# Substitutions in a nanobody directed at ribonuclease P protein

The target is the protein component of ribonuclease P from Terriglobales, part of the enzyme that matures the 5′ end of transfer RNA.

Target sequence: MSAVPRDQHTFHGYSKEFRLRKHADYDRVYKQGRRQFSQNMTFFVLNRDISGAEPRSVRIGITVGRALGGAVDRNRIKRRMREAVRSGIGLLDPENLPLDIVINPKKPVMKQPFEKLCSEVARGFIQIATQAHAR

Starting nanobody: QVQLQESGGGLVQPGGSLRLSCAASGRIFGILAASWFRQAPGKEREFVAVAAFDDGDPFYADSVQGRFTVSRDDAKNTVYLQMNSLKPEDTAVYYCAILAIDPSRRTSSYWGQGTQVTVSS

Structure prediction before any mutation:
């Protein structure tokens, strides 16, 4: 008799393998990806070609533009966004969603309660994943 | 510590209905979002439905649109998947995931262990 695999209940958070880190990868997402607009943020999304070396995991990056404030403000925004991503990524099947996603917060993000940011990130992620699977 | 308990699965005839429940045990201050996935034998796990309960309408996979409904009961810290007009193709293990506010006032996501749904005559 077989139990449900326990690894299906493990939340890994926003660990290294789920981060988009290379500048070139950000550039590719901006140039080739599609945009998904939301009230407090924009998502840029690029389907990854997995025909070669094939990580199937999602990779997510965050860019906080200089227009959003000085270094203290931008660091605060980035910490809030990282936490929202950490909380929401577990709603996806992140090990089986080969997308590159870049999130650009907009200025109103500074005024929003954290729960609203989390809901908006979660909704954005699931819409992205649903569109990736609709074809 | 928050844990999810899925229930409501079982054997049902084609055309029947089931309501899956995904109950959060432990202390939480609210469920912000929920998603449902399923995995049929020999297939990859697929998206079924998602709701961000404070923002907008739920989204459903095309294969279940109009037949399945996601909802929550905040008093019970429970998310539901109402499944109507069930078809043999709906046979799978169903998993829920929720985004919740924990007692430390942090948001976290949690996955259930899955519940088997079998649609067969």
């Amino acid at each position: 008799m077989s139990a449900v695999p326990r690894d299906q209940h493990t939340f890994h958070g926003y660990s290294k393998e789920f981060r988009l880190r290379k500048h070139a990868d950000y550039d590719r997402v901006y140039k080739q990806g599609r945009r998904q607009f939301s009230q407090n943020m924009t998502f840029f999304v690029l389907n990854r070609d997995i025909s070669g070396a094939e990580p199937r995991s999602v990779r997510i990056g965050i860019t906080v533009g200089r227009a959003l404030g000085g270094a203290v403000d931008r660091n605060r925004i980035k910490r809030r966004m990282r936490e929202a991503v950490r909380s929401g990524i577990g709603l996806l099947d992140p090990e089986n969603l080969p997308l590159d996603i870049v999130i650009n917060p907009k200025k109103p993000v500074m005024k929003q309660p954290f729960e609203k940011l989390c809901s908006e990130v979660a909704r954005g992620f699931i819409q992205i994943a649903t569109q990736a699977h609709a074809r | 510590q928050v844990q999810l308990q899925e229930s409501g699965g079982g054997l049902v005839q084609p055309g029947g209905s089931l309501r899956l429940s995904c109950a959060a045990s432990g202390r939480i201050f609210g469920i912000l979002a929920a998603s449902w996935f399923r995995q049929a034998p020999g297939k990859e796990r697929e998206f079924v439905a998602v709701a961000a309960f404070d923002d907008g309408d739920p989204f459903y996979a095309d294969s279940v649109q109009g037949r399945f409904t996601v909802s929550r009961d905040d008093a019970k810290n429970t998310v539901y998947l109402q499944m109507n007009s069930l078809k043999p193709e709906d046979t799978a293990v169903y998993y829920c995931a929720i985004l919740a506010i924990d007692p430390s006032r942090r948001t976290s996501s949690y996955w259930g262990q899955g519940t088997q749904v079998t649609v067969s005559s």

Numbering runs sequentially along each chain, not by an antibody scheme. The site comprises two helical stretches of the target, Arg86–Leu91 and Glu115–Ala134, with neighbouring loops. All structures and effects on binding described here come from computation rather than experiment. Each variant alters the incumbent, the best nanobody so far, and is compared with it.

## p.Ser35Asp and p.Asp55Leu

Binding-wise, this variant is predicted to be impaired. In CDR1, Ser35 hydrogen-bonds to the backbone of target Leu91, whereas Asp35 lies against target Ile126. In CDR2, Leu55 gains contacts with target Lys116, Ser119, Glu120 and Arg123, but the pose shifts and framework salt bridges to target Arg56 and Asp93 disappear. Neither substitution can be blamed individually.

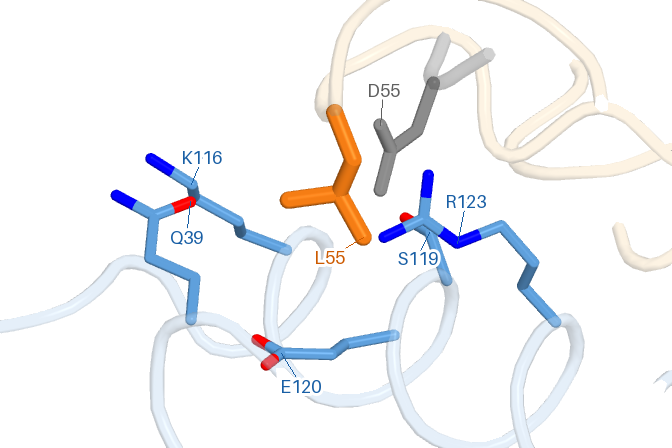
The p.Asp55Leu substitution near target Lys116, Ser119, Glu120 and Arg123, with the old side chain gray, the new one orange and target residues blue. In every panel, a dashed line is a polar contact in that particular model; the text follows the consensus of the predictions, so the two can differ.

## p.Ser109Gly

One would expect this variant to bind about as tightly as the incumbent, which stays. Ser109 in CDR3 hydrogen-bonds to the backbone of target Ser87 and Gly90, and glycine gives up these bonds. The nanobody resettles, and new contacts, including framework Trp111 against target Phe11, may compensate.

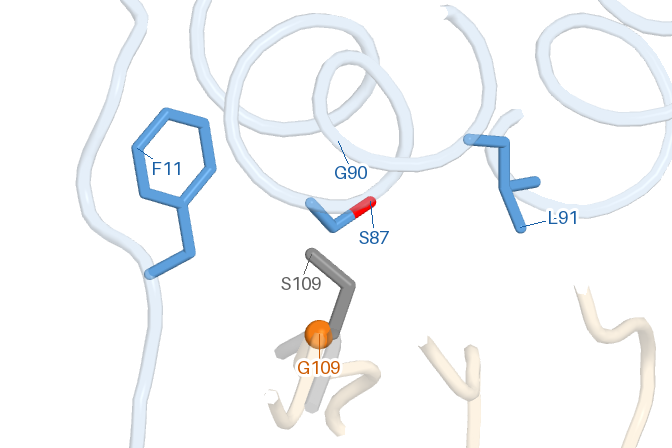
The p.Ser109Gly substitution with target Phe11, Ser87, Gly90 and Leu91.

## p.Ala52Asp

Predicted binding improves after this CDR2 substitution. Ala52 merely rests against target Arg123. Aspartate forms a salt bridge with that arginine and also meets target Ile126, so charge pairing probably explains the gain. This variant becomes the incumbent.

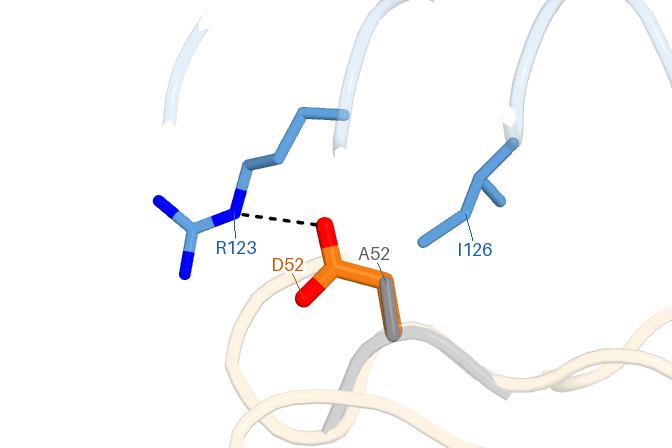
The p.Ala52Asp substitution with target Arg123 and Ile126, the old binder superposed on the new pose.

## p.Ser108Pro

Of the two, incumbent and variant, the better predicted binder is the incumbent. Both serine and proline at this CDR3 position only graze target Ser87, so contacts explain little. Proline may constrain the loop unfavourably.

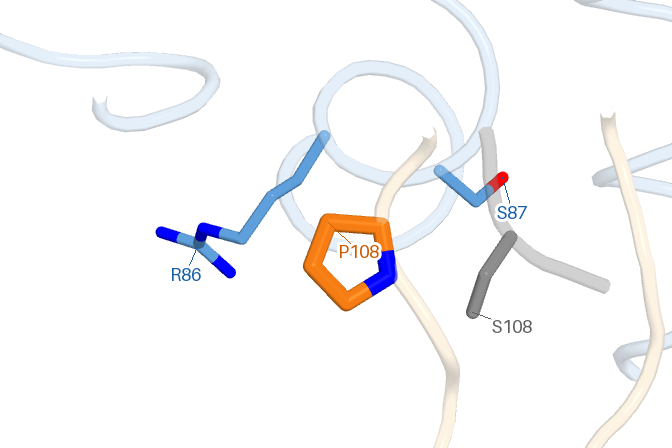
The p.Ser108Pro substitution beside target Arg86 and Ser87.

## p.Leu99His

Introducing histidine here brings a large decline in predicted binding. Leu99 in CDR3 lies against target Leu91. Histidine retains that contact, reaches target Ala122 and hydrogen-bonds to the backbone of target Ser87. The additions plausibly fail to repay the cost of burying a polar ring in a hydrophobic patch.

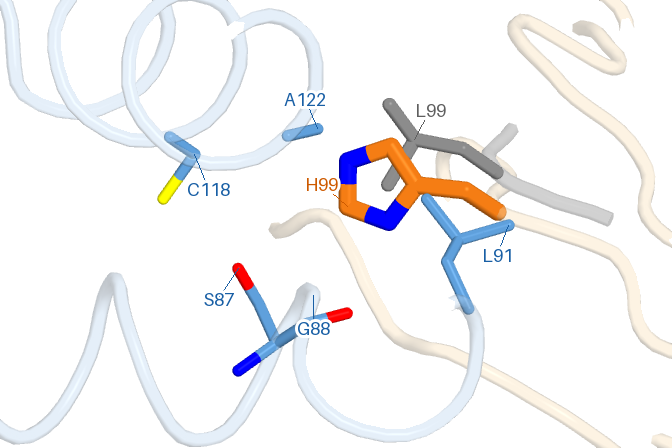
The p.Leu99His substitution with target Ser87, Leu91 and Ala122.

## p.Leu99Val and p.Ser109Leu

In the model, binding of this variant is severely impaired. No reliable pose emerges, so new contacts cannot be described. Valine shortens the side chain facing target Leu91, and leucine removes the hydroxyl that bonds to the backbone of target Ser87 and Gly90. Either or both could be responsible.

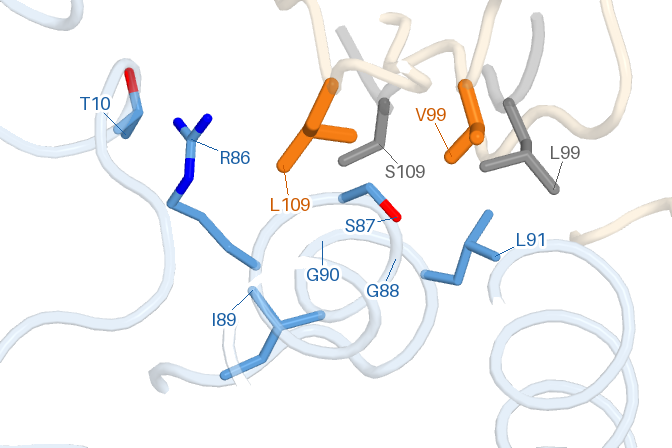
The p.Leu99Val and p.Ser109Leu substitutions with target Arg86 through Leu91.

## p.Arg106Lys

This variant is expected to bind roughly as tightly as the incumbent and is not retained. Arg106 in CDR3 forms a salt bridge with target Glu83, while lysine finds no stable partner. That bridge apparently contributes little.

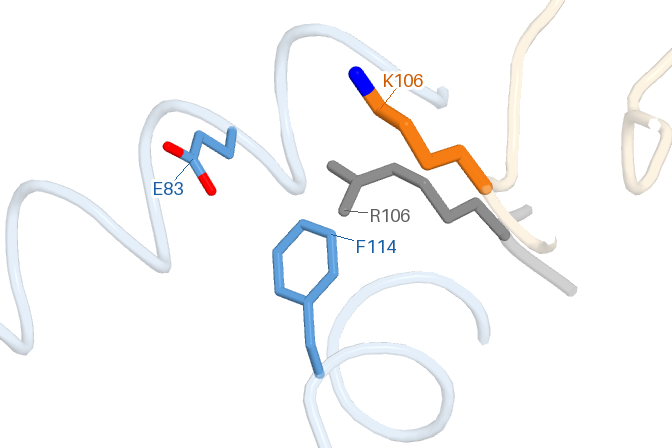
The p.Arg106Lys substitution with target Glu83 and Phe114.

## p.Ser35Gly

Computed binding deteriorates sharply after this substitution. Glycine cannot supply the serine's hydrogen bond to the backbone of target Leu91. The pose shifts, and nanobody Ala33 and Phe37 lose their contacts with target Leu91–Asp93, despite a new salt bridge from Asp55 to target Arg123. The hydroxyl seems to hold this region in register.

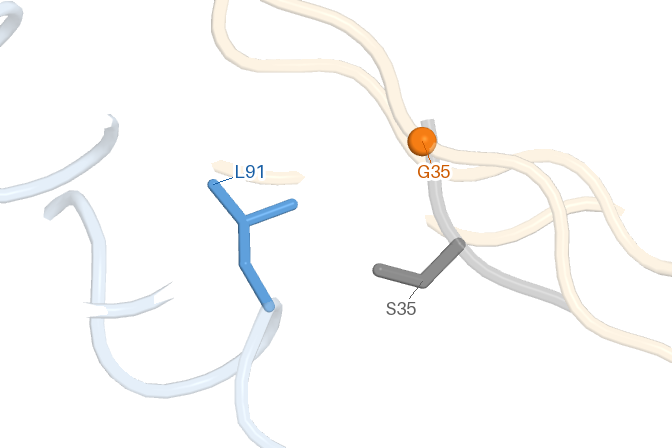
The p.Ser35Gly substitution beside target Leu91.

## p.Ala34Ser and p.Thr107His

Between incumbent and variant, the prediction favours the variant, and both substitutions are carried forward. Position 34 in CDR1 only brushes target Leu91, before and after. In CDR3, His107 keeps the threonine's contact with target Cys118 and extends to Ser119. The larger ring may cover the helix better, although neither substitution is tested alone.

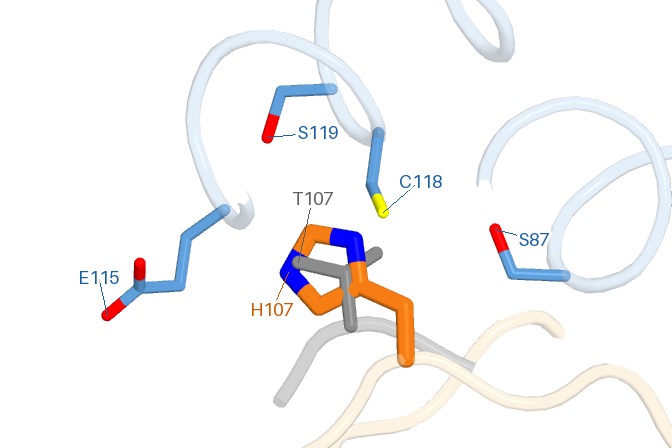
The p.Thr107His substitution with target Glu115, Cys118 and Ser119.

## p.Tyr110Leu

Leucine at this CDR3 position yields an improvement in predicted binding, making this variant the incumbent. Tyrosine scarcely reaches target His9, and leucine has no persistent target contact. Elsewhere, a few peripheral contacts lapse, while nanobody Arg105 gains a salt bridge to target Glu115 and His107 settles against the same residue. The benefit is probably indirect, arising from how CDR3 sits.

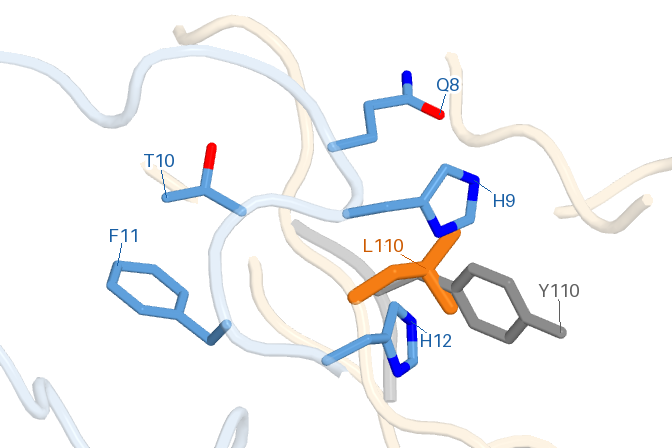
The p.Tyr110Leu substitution near target Gln8 through His12.

## p.Ser109Gln

Binding is predicted to be greatly impaired in this variant. Ser109 nestles against target Gly88 and Gly90, bonding to the backbone there through both its hydroxyl and its main chain. Glutamine finds hydrogen bonds to the backbone of target Arg86, Ile89 and Gly90, but loses the main-chain bond to target Ser87 and the close fit against the glycines. It is probably too long for the space.

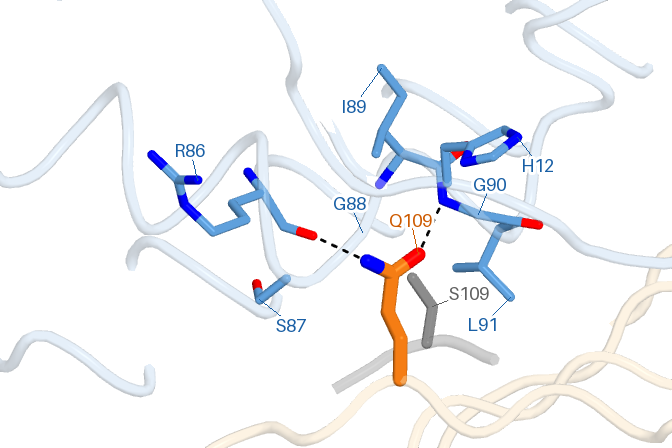
The p.Ser109Gln substitution with target Arg86 through Leu91.

## p.Ser109Gly and p.Leu110Asp

One would expect this variant to bind far more weakly than the incumbent. Gly109 forfeits the bonds to target Ser87 and Gly90, Asp110 acquires one to target His12, and the pose shifts. Since glycine alone was tolerated in the starting design, the loss may reflect the aspartate, the combination or the changed background.

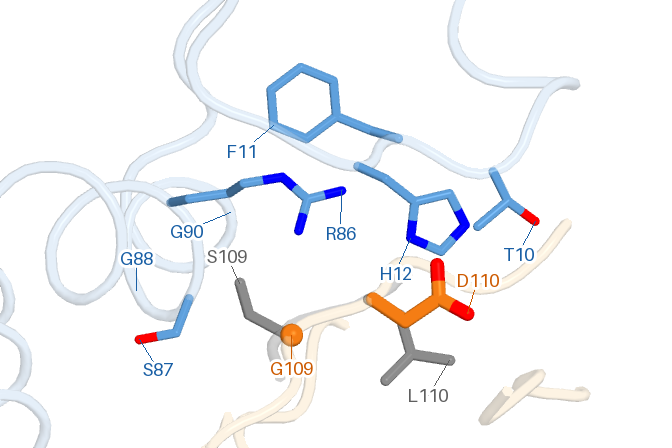
The p.Ser109Gly and p.Leu110Asp substitutions with target Phe11, His12, Ser87 and Gly90.

## p.Asp52Ala

Modelled binding deteriorates after this reversion. Alanine loses the salt bridge to target Arg123 and keeps only a marginal contact with target Ile126, supporting the inference that the carboxylate matters.

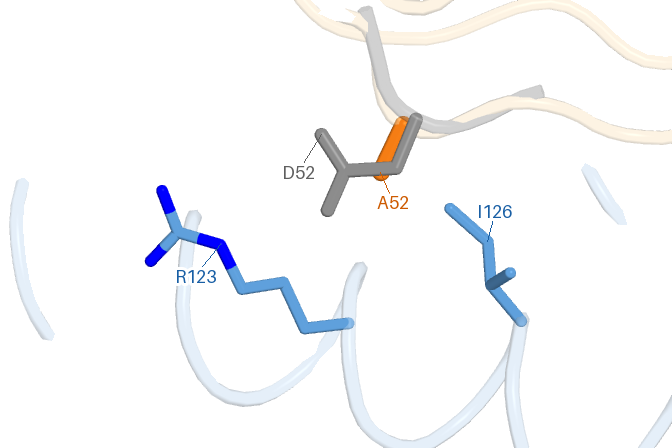
The p.Asp52Ala substitution with target Arg123 and Ile126.

## p.Asp52Leu

Of the two, the incumbent is by far the better predicted binder. Leucine resembles aspartate in shape and rests against target Arg123, but cannot pair with its charge. The pose shifts, and nanobody Phe59 leaves target His133 and Ala134. Hydrophobic bulk appears to be a poor replacement for the acid.

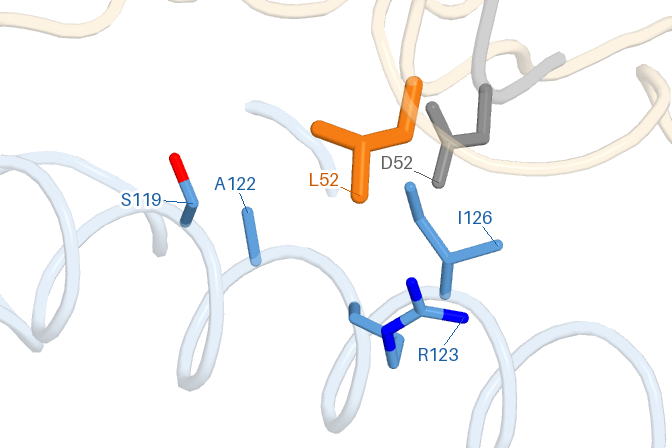
The p.Asp52Leu substitution with target Ser119, Arg123 and Ile126.

## p.Asp55Met and p.Ser109Arg

Together, these substitutions bring a steep decline in predicted binding. Met55 lies against target Arg123, which Asp55 hardly reaches. Arg109 trades the serine's hydrogen bonds for glancing contacts, including target Phe11 and Arg86, and the pose shifts. Crowding at position 109 would agree with the glutamine result, but a contribution from methionine cannot be excluded.

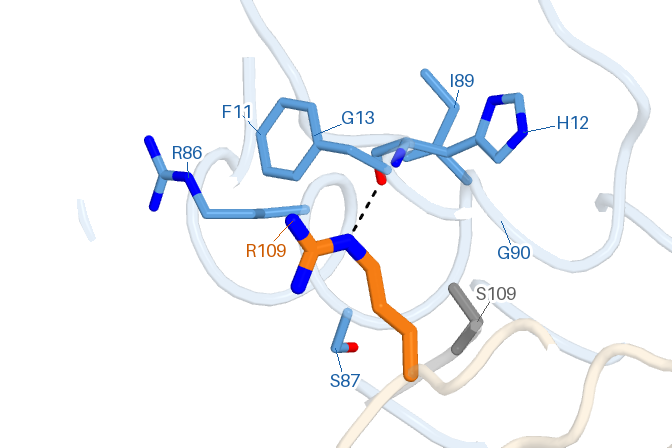
The p.Ser109Arg substitution with target Phe11, His12, Arg86, Ser87 and Gly90.

## p.Ser34Glu

In binding terms, this variant is computed to be strongly impaired. Serine only skims target Leu91 and glutamate makes no lasting contact, so the direct contacts do not explain the loss. This position usually faces the nanobody core, where a charge could disturb the loops. Consistent with that, Ser109 loses contact with target Gly88, and Arg105 packs less against target Glu115.

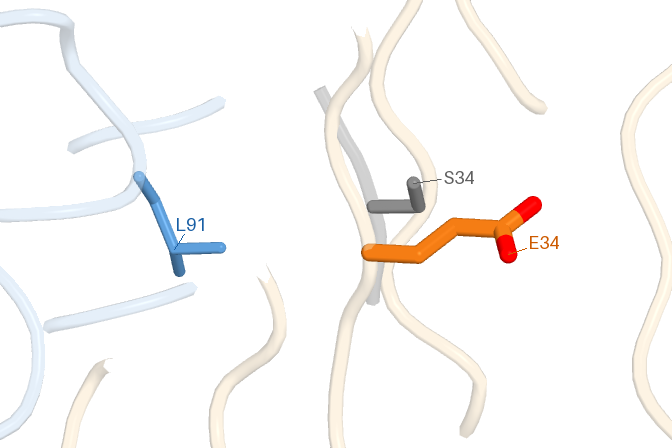
The p.Ser34Glu substitution near target Leu91.

## The final design

The best design carries p.Ala34Ser, p.Ala52Asp, p.Thr107His and p.Tyr110Leu. It is predicted to bind far better than the starting nanobody, with a confidently modelled interface.

Final sequence: QVQLQESGGGLVQPGGSLRLSCAASGRIFGILASSWFRQAPGKEREFVAVADFDDGDPFYADSVQGRFTVSRDDAKNTVYLQMNSLKPEDTAVYYCAILAIDPSRRHSSLWGQGTQVTVSS

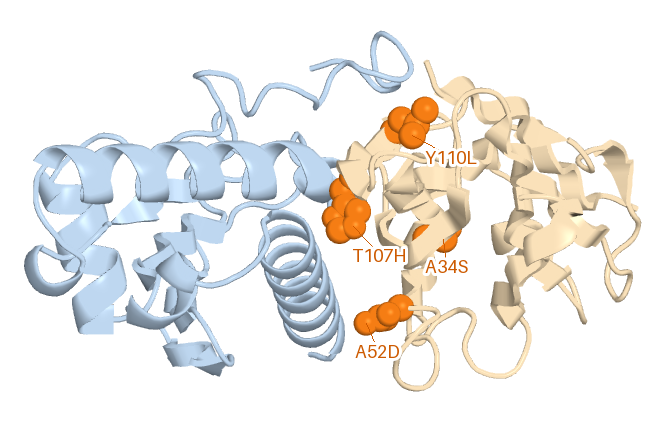
The final complex, with the target pale blue, the binder pale orange and side chains that differ from the start as orange spheres.

## What the target asks of a binder

The predictions favour a close fit around target Ser87–Leu91. There, nanobody Ser35 offers a hydroxyl to the target backbone, Leu99 covers target Leu91, and position 109 stays small, with serine bonding to the backbone and glycine tolerated in one background. On the other helical stretch, they favour aspartate at position 52 opposite target Arg123. They also favour leucine over tyrosine at 110, and Ser34 with His107 as a pair.

Several contacts are never directly varied. Nanobody Arg105 pairs with target Glu115, Phe37, Phe47, Phe59 and Trp111 provide aromatic packing, and Glu44 and Arg45 form salt bridges with target Arg56, Asp93 and Glu95.

The predictions argue against long side chains at 109, glycine at 35, histidine at 99, proline at 108, glutamate at 34 and loss of the acid at 52. Added contacts are an unreliable guide, since several variants gain them while losing predicted binding.